Interface edits in a minibinder against a putative zinc protease

A proline touched by three binder side chains stood out in the binding site on the target, a putative ATP-dependent zinc protease domain-containing protein from Alphaproteobacteria. The binder was a 92-residue minibinder. All structures and binding outcomes here were computed, and none was measured.

Target sequence: MPKELIVVGWMERVSLPGLGLHDIKAKVDTGARTSALHADRIETFERDGARWVRFRVQHDGTKGRVVTEHPVHDIRSIKNTSGVPEDRIVIRTDLLIAGHRWRIDLSLADRANMRSAMIVGRTALSAHNVAVHTRRVKLRQKPATPPAGRERDLS

Starting binder sequence: QDEEFELEVEDENGEVIAEGSFYAEYDENDKVIFYEVDAELLMKNAKYSDEKLIAESDNVSIDVYEDDGYLWFVAKDKKTGKTLQAVGVELQ

Predicted complex (target, then binder):
């Protein structure tokens, strides 16, 4: 099947519906492999025999803080700038971007100086036929949440 | 297939303080393949009663409760009993 070309801006408003995060600002960053979400109070726990993570996200704009829980997909050991290994939690969740729904790997990073709530990295982009528009002007995008109304699919 | 429903969260005086919506898609075996709980605080400095609220469809239940300054929305798959999503919004 031929893939349709998807054009995204270098800054997009996106949603992570499985996390209850809507209309958040994300930087599309082809220099980063794995997508990242800025989060704090990151704690793992066990639920129903599986590893879960609880974490808090500061929603930009007028919304307050959101706490969410999600199954852990992977835990990766990555050296920090001091050369010390640090575990980073990775979840697999849906991303709504530019009118599309992508299932992505998303790392949780506690980065005090992170200016965007989220970075969309290469692994998310490379699974699709994507061109990144690098011009200063932000591309217009549809609302990132699914329609609130009922779908008319009766199949 | 899909399903969608909405709920309103009220304070003790009957004022709506938050809204929630749930959307889910199911495969041919009624297994959840996509879900979204959207929750929004409508009233700053809202006070929520301690009474637990439950909204449900044939396949999913949503529990709503206050804990530690957050209004929690917890979606569960009724067939498996597993938690699909848990989201808390800060009451401020």
């Amino acid at each position: 099947m031929p893939k349709e070309l998807i054009v995204v801006g270098w800054m997009e408003r996106v949603s992570l519906p499985g996390l209850g995060l809507h209309d958040i600002k994300a930087k599309v960053d082809t220099g980063a492999r794995t997508s990242a979400l800025h989060a704090d109070r990151i704690e793992t726990f066990e639920r129903d025999g599986a590893r879960w993570v609880r974490f808090r996200v500061q929603h930009d704009g007028t919304k307050g803080r959101v706490v969410t829980e999600h199954p852990v997909h992977d835990i990766r050991s990555i050296k920090n700038t001091s050369g010390v290994p640090e575990d980073r939690i990775v979840i697999r969740t849906d991303l709504l971007i530019a009118g599309h729904r992508w299932r992505i790997d998303l790392s949780l990073a506690d980065r005090a100086n992170m200016r965007s709530a989220m970075i969309v990295g290469r692994t998310a982009l490379s699974a699709h036929n994507v061109a990144v528009h690098t011009r200063r002007v932000k591309l217009r995008q549809k609302p990132a949440t699914p329609p609130a109304g009922r779908e008319r699919d009766l199949s | 297939q899909d399903e969608e429903f909405e709920l309103e969260v009220e304070d003790e005086n009957g004022e709506v303080i938050a809204e929630g919506s749930f959307y889910a898609e199911y495969d041919e075996n009624d297994k959840v393949i996509f879900y979204e709980v959207d929750a929004e605080l409508l009233m700053k400095n809202a006070k929520y009663s301690d009474e637990k609220l439950i909204a449900e469809s044939d396949n999913v239940s949503i529990d709503v409760y206050e804990d530690d300054g957050y209004l929690w929305f917890v979606a569960k798959d009724k067939k498996t009993g597993k938690t699909l999503q848990a989201v808390g919004v800060e009451l401020q």

That proline, target P17, met binder F34 and E36 from strand 3 and Q85 from strand 7. Further along strand 7, binder A86, G88 and E90 formed backbone hydrogen bonds with target E69, V67 and R65, respectively. Each mutant was made from and compared with the current lead, initially the starting design.

(1) Q85E replaced a strand 7 glutamine that hydrogen-bonded to the backbone of target P17 and G18 and rested against G18. The edit was predicted to weaken binding and was dropped. No reliable pose emerged. Glutamate cannot donate hydrogen bonds as glutamine does, and its charge probably suited this stretch of backbone poorly.

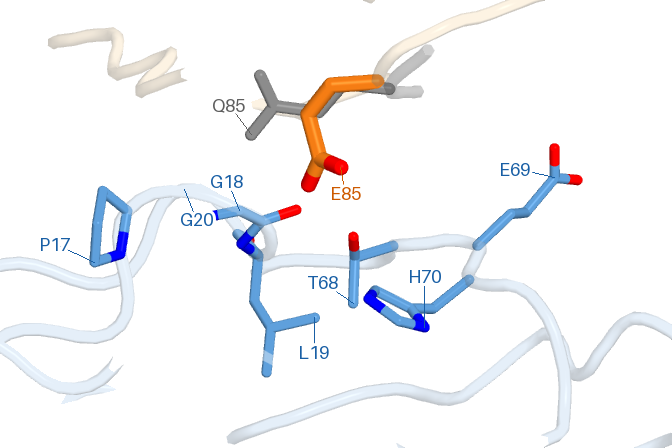
Q85E laid onto the earlier pose near target P17, G18 and E69, with the old side chain gray, the new one orange and target residues blue. Only one of the repeated predictions is pictured each time, with dashes for its possible hydrogen bonds; some don't hold up in repeat predictions, and the text doesn't count them.

(2) Y35T+Q85I changed the same glutamine and a strand 3 tyrosine that grazed target P17 and G18. Predicted affinity increased greatly, and this mutant became the current lead. Binder T35 formed a backbone hydrogen bond with target G18, which I85 only brushed. Binder F34 gained contact with target L96, while E36 lost its hydrogen bond to target H22. Both new residues are beta-branched and may have steadied their strands, but their contributions were not separated.

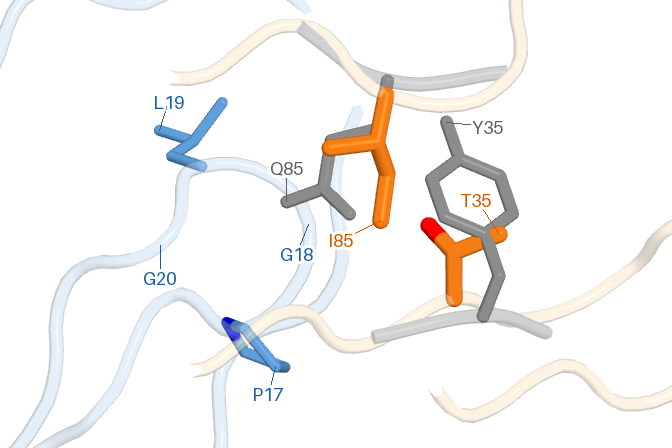
Y35T+Q85I beside target P17, G18, L19 and G20.

(3) A86L enlarged a strand 7 alanine that lay against target E69 and made backbone hydrogen bonds to T68 and E69. The calculation strongly disfavored the edit, and it was discarded. The binder could not be placed with confidence. Leucine was probably too bulky for a position where the two backbones paired closely.

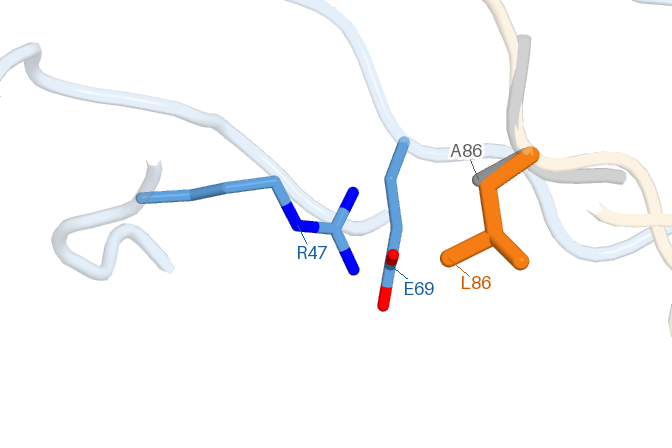
A86L laid onto the earlier pose near target R47 and E69.

(4) F34L altered the strand 3 phenylalanine that contacted target P17, D94, L96 and R101. It was predicted to be deleterious and was not kept. Of those partners, leucine retained only R101, whose salt bridge passed from binder E25 to E36. The bond from binder T35 to target G18 and the contact of E36 with target H22 also disappeared. A broad aromatic ring apparently spanned this patch better than leucine could.

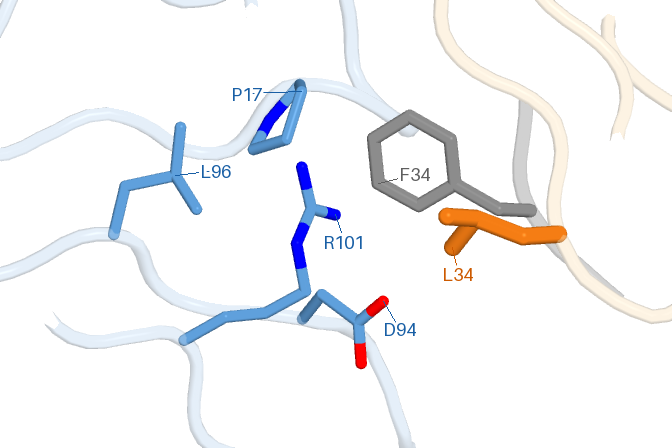
F34L beside target P17, D94, L96 and R101.

(5) V37L lengthened a strand 3 residue whose backbone hydrogen-bonded to target P17 and H22. The edit was predicted to strengthen binding and joined the current lead. Leucine preserved both bonds, while binder F34 lost contact with target L96 and binder T35 lost its bond to target G18. These contacts did not explain the gain.

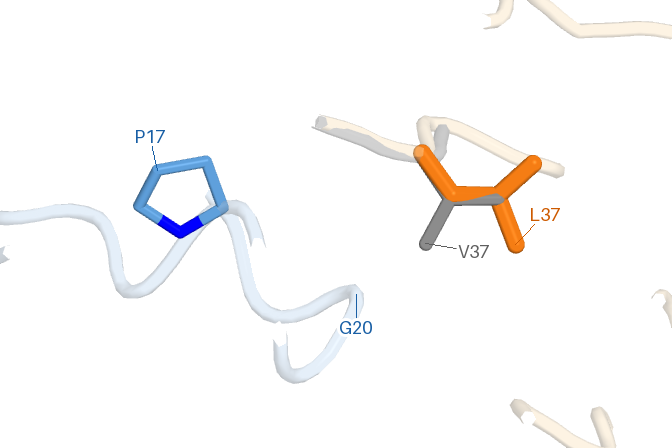
V37L beside target P17 and G20.

(6) F34Y+G88A added a hydroxyl to the ring lying on target P17, D94 and R101, and a methyl to the strand 7 glycine paired with target V67. Predicted affinity decreased sharply, so the current lead stood. No dependable pose was obtained. Either addition might have crowded the interface, and this mutant alone could not distinguish them.

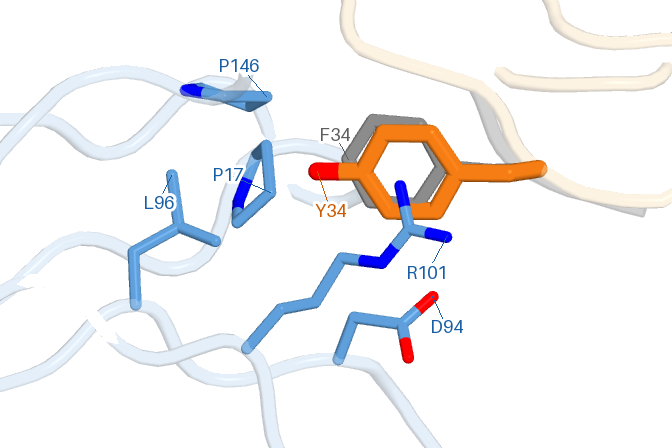
F34Y laid onto the earlier pose near target P17, D94, L96 and R101.

(7) T83K changed a binder loop threonine that rested on target W52. It was predicted to be highly deleterious and was rejected. The binder's position became uncertain. A long, positive side chain may have fitted poorly against the tryptophan or been repelled by nearby target R47.

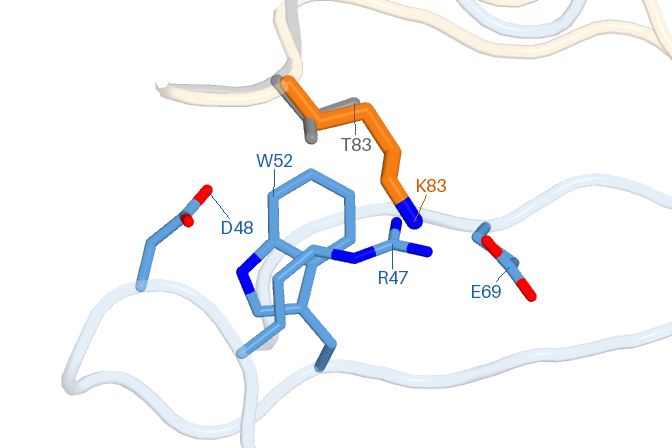
T83K laid onto the earlier pose near target R47, D48, W52 and E69.

(8) K82R+A86L replaced a loop lysine that skimmed target D48 and the alanine paired with target E69. The combination was strongly disfavored by the calculation, and neither edit was carried forward. It yielded no trustworthy pose. Because A86L had behaved similarly alone, leucine was the likelier cause.

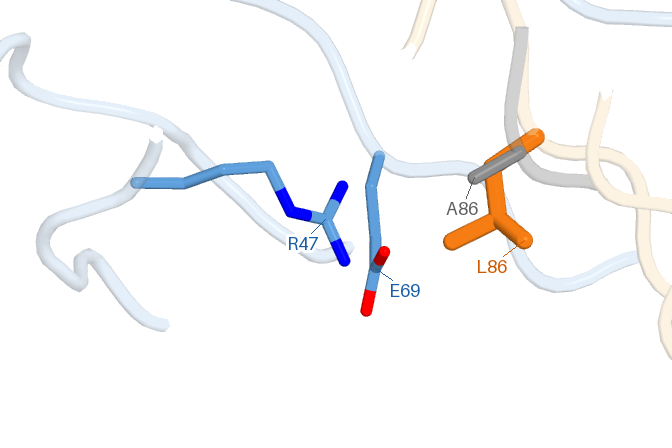
A86L superimposed on the earlier pose beside target R47 and E69.

(9) F5Y+F34Y converted two binder phenylalanines, one on strand 1 with no persistent target contact and the other against target P17, D94 and R101. The pair was predicted to be neutral, leaving the current lead in place. Y5 likewise made no lasting contact, and Y34 kept the same partners. The hydroxyl at position 34 thus seemed tolerated, which pointed toward G88A as the liability in mutant 6.

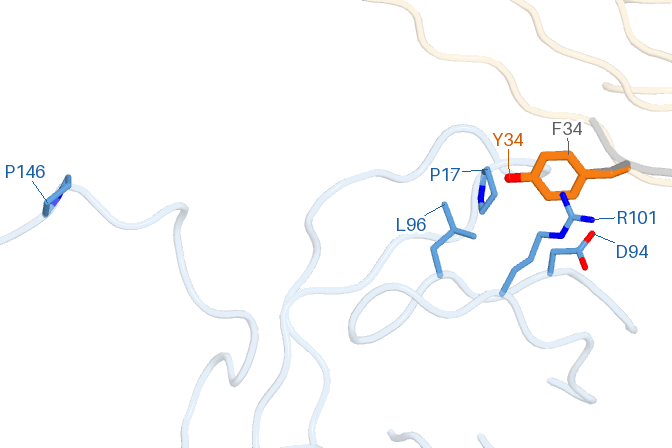
F34Y beside target P17, D94, L96 and R101.

(10) E4R+K82R placed arginines at a strand 1 position that lightly touched target E151 and at the loop position bordering target D48. The calculation favored this mutant, which became the current lead. R4 had no stable target contact, and R82 still only grazed D48. Reducing the binder's negative charge near acidic target residues may have helped, but no direct contact explained the result, and neither edit was tested alone.

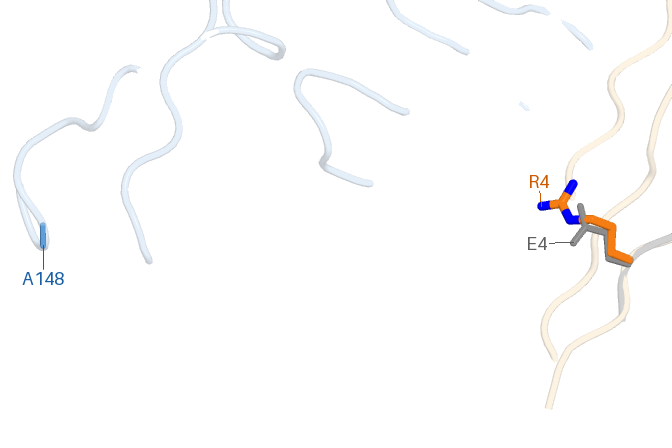
E4R near target A148.

(11) R82E reversed the charge of the loop residue that brushed target D48. Predicted affinity was essentially unchanged, and arginine was retained. Glutamate touched D48 just as lightly. Charge at this peripheral position appeared to matter little, hinting that the preceding gain owed more to E4R.

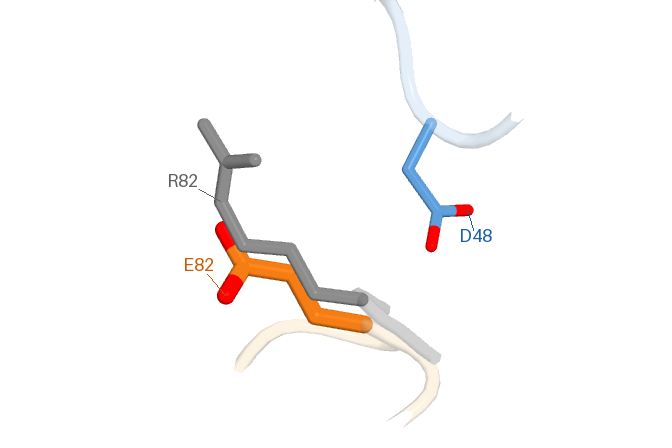
R82E beside target D48.

(12) E25Q+A86D neutralized the strand 2 glutamate salt-bridged to target R101 and replaced the alanine against target E69. The edits were predicted to weaken binding greatly and were dropped. No well-defined complex resulted. Aspartate could have been crowded or repelled by E69, and glutamine could not maintain a salt bridge, so either edit may have contributed.

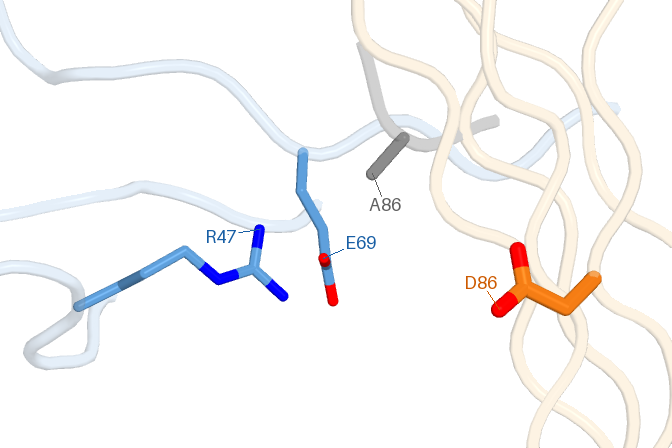
A86D laid onto the earlier pose near target R47 and E69.

(13) F34Y+A86S added hydroxyls to the alanine beside target E69 and to the ring that, in the current lead, touched target P17, D94, L96 and R101. The calculation showed no clear preference, and the mutant was not adopted. Serine kept the pairing with E69, added a side-chain hydrogen bond to it, and bonded through its backbone to target T68. Binder Y34 lost target L96, and binder E36 lost target H22. Serine seemed small enough to fit, although gains and losses may have offset each other.

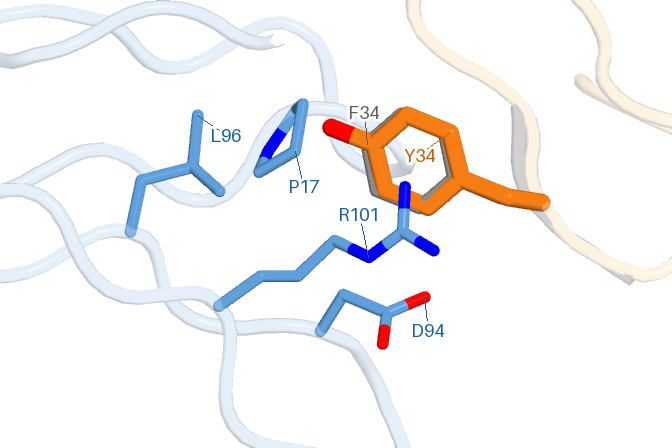
F34Y near target P17, D94, L96 and R101, with the old binder laid onto the new pose.

(14) I33Y+A86N changed a strand 3 isoleucine in marginal contact with target D94 and R103, along with the alanine paired with target E69. Predicted affinity decreased steeply, and both edits were set aside. The pose was unresolved. Asparagine fitted the pattern of residues larger than serine faring poorly at position 86, though an effect of Y33 could not be excluded.

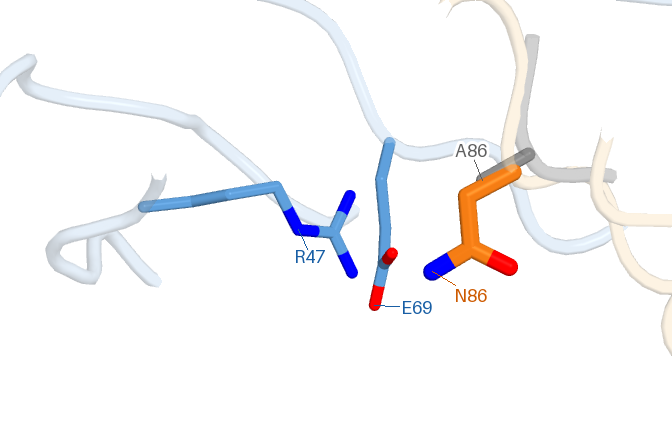
A86N laid onto the earlier pose near target R47 and E69.

(15) E25L+F34I replaced the glutamate bridged to target R101 and the ring covering target P17, D94, L96 and R101. This mutant was predicted to be deleterious and was not retained. L25 had no consistent target contact, and I34 scarcely reached D94 and R101. Binder E36 took over the salt bridge and left target H22, while binder R82 and T83 settled against target D48 and R47, respectively. The resemblance to F34L suggested that losing the ring mattered, but E25L may have shared the cost.

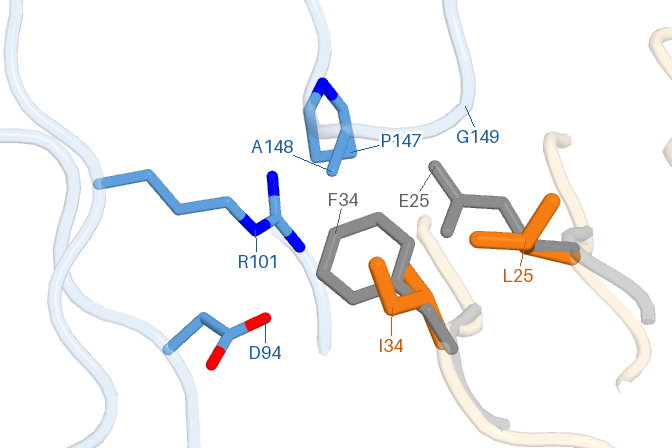
E25L+F34I near target D94, R101 and P147 to G149, with the old binder laid onto the new pose.

(16) T35Y+E36I altered neighbors on strand 3, a threonine that grazed target P17 and G18 and a glutamate lying on target P17 and H22. The calculation strongly disfavored the pair, and the current lead was kept. Y35 packed against G18, and I36 held P17 but not H22. Binder L37 lost its backbone bond to P17 and V87 lost contact with target G20, although A86 gained a bond to target T68. Together the edits probably disturbed how strand 3 sat against the target.

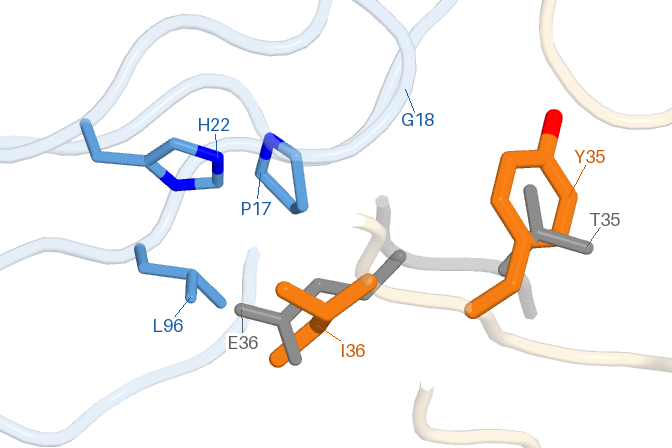
T35Y+E36I beside target P17, G18, H22 and L96.

(17) F34Y+G88A, now made alongside R4 and R82, again changed the ring on target P17, D94, L96 and R101 and the glycine paired with target V67. It was predicted to weaken binding greatly and was discarded. Y34 kept all those partners but L96, and A88 kept its backbone bond, but the pose shifted and binder E90 lost a hydrogen bond to the backbone of target R65. Since F34Y had appeared in two neutral mutants, the added methyl at position 88 was the likelier cause, although it was never tested alone.

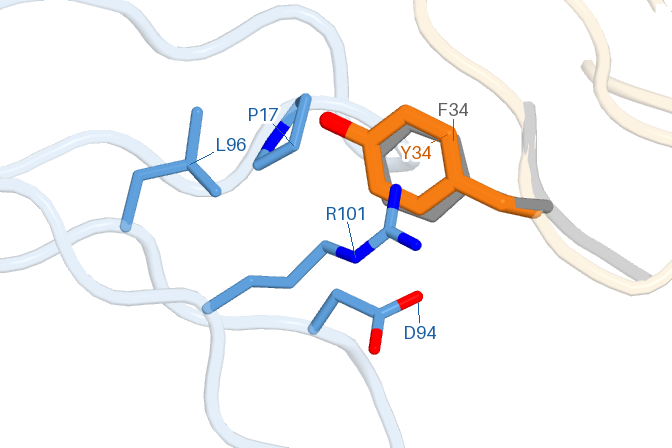
F34Y beside target P17, D94, L96 and R101, with the old binder superimposed on the new pose.

The best design overall was mutant 10, carrying E4R+Y35T+V37L+K82R+Q85I. The calculation strongly favored it over the starting design, and its interface was predicted with confidence.

Final binder sequence: QDERFELEVEDENGEVIAEGSFYAEYDENDKVIFTELDAELLMKNAKYSDEKLIAESDNVSIDVYEDDGYLWFVAKDKKTGRTLIAVGVELQ

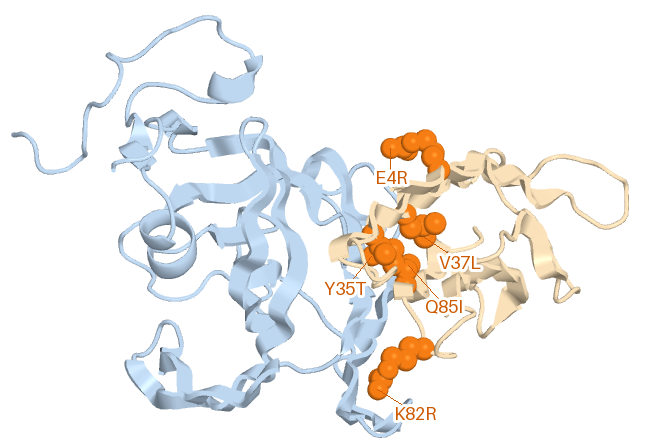
The whole final complex, with the target pale blue, the binder pale orange and side chains that differ from the start as orange spheres.

The predictions favored a binder whose strand 7 paired closely with target R65, V67 and E69. This appeared to call for alanine or serine at binder position 86 and glycine at 88. In the best design, binder E90 added a salt bridge to target R65, and the aromatic Y70 and W72 covered the same target stretch, although these three positions were not varied.

Around target P17, the predictions favored an aromatic ring at binder position 34, reaching across to target D94 and R101, and leucine over valine at 37. Threonine at 35 and isoleucine at 85 were favored together near target G18. The glutamates at binder positions 25 and 36 engaged target R101 and H22, respectively, but were changed only in double mutants. Arginines at 4 and 82 were favored as a pair despite little direct contact.

The calculations argued against leucine at binder position 86, lysine at 83, glutamate at 85 and an aliphatic residue at 34. On the less direct evidence of paired edits, they also disfavored aspartate or asparagine at 86, alanine at 88, and tyrosine at 35 combined with isoleucine at 36.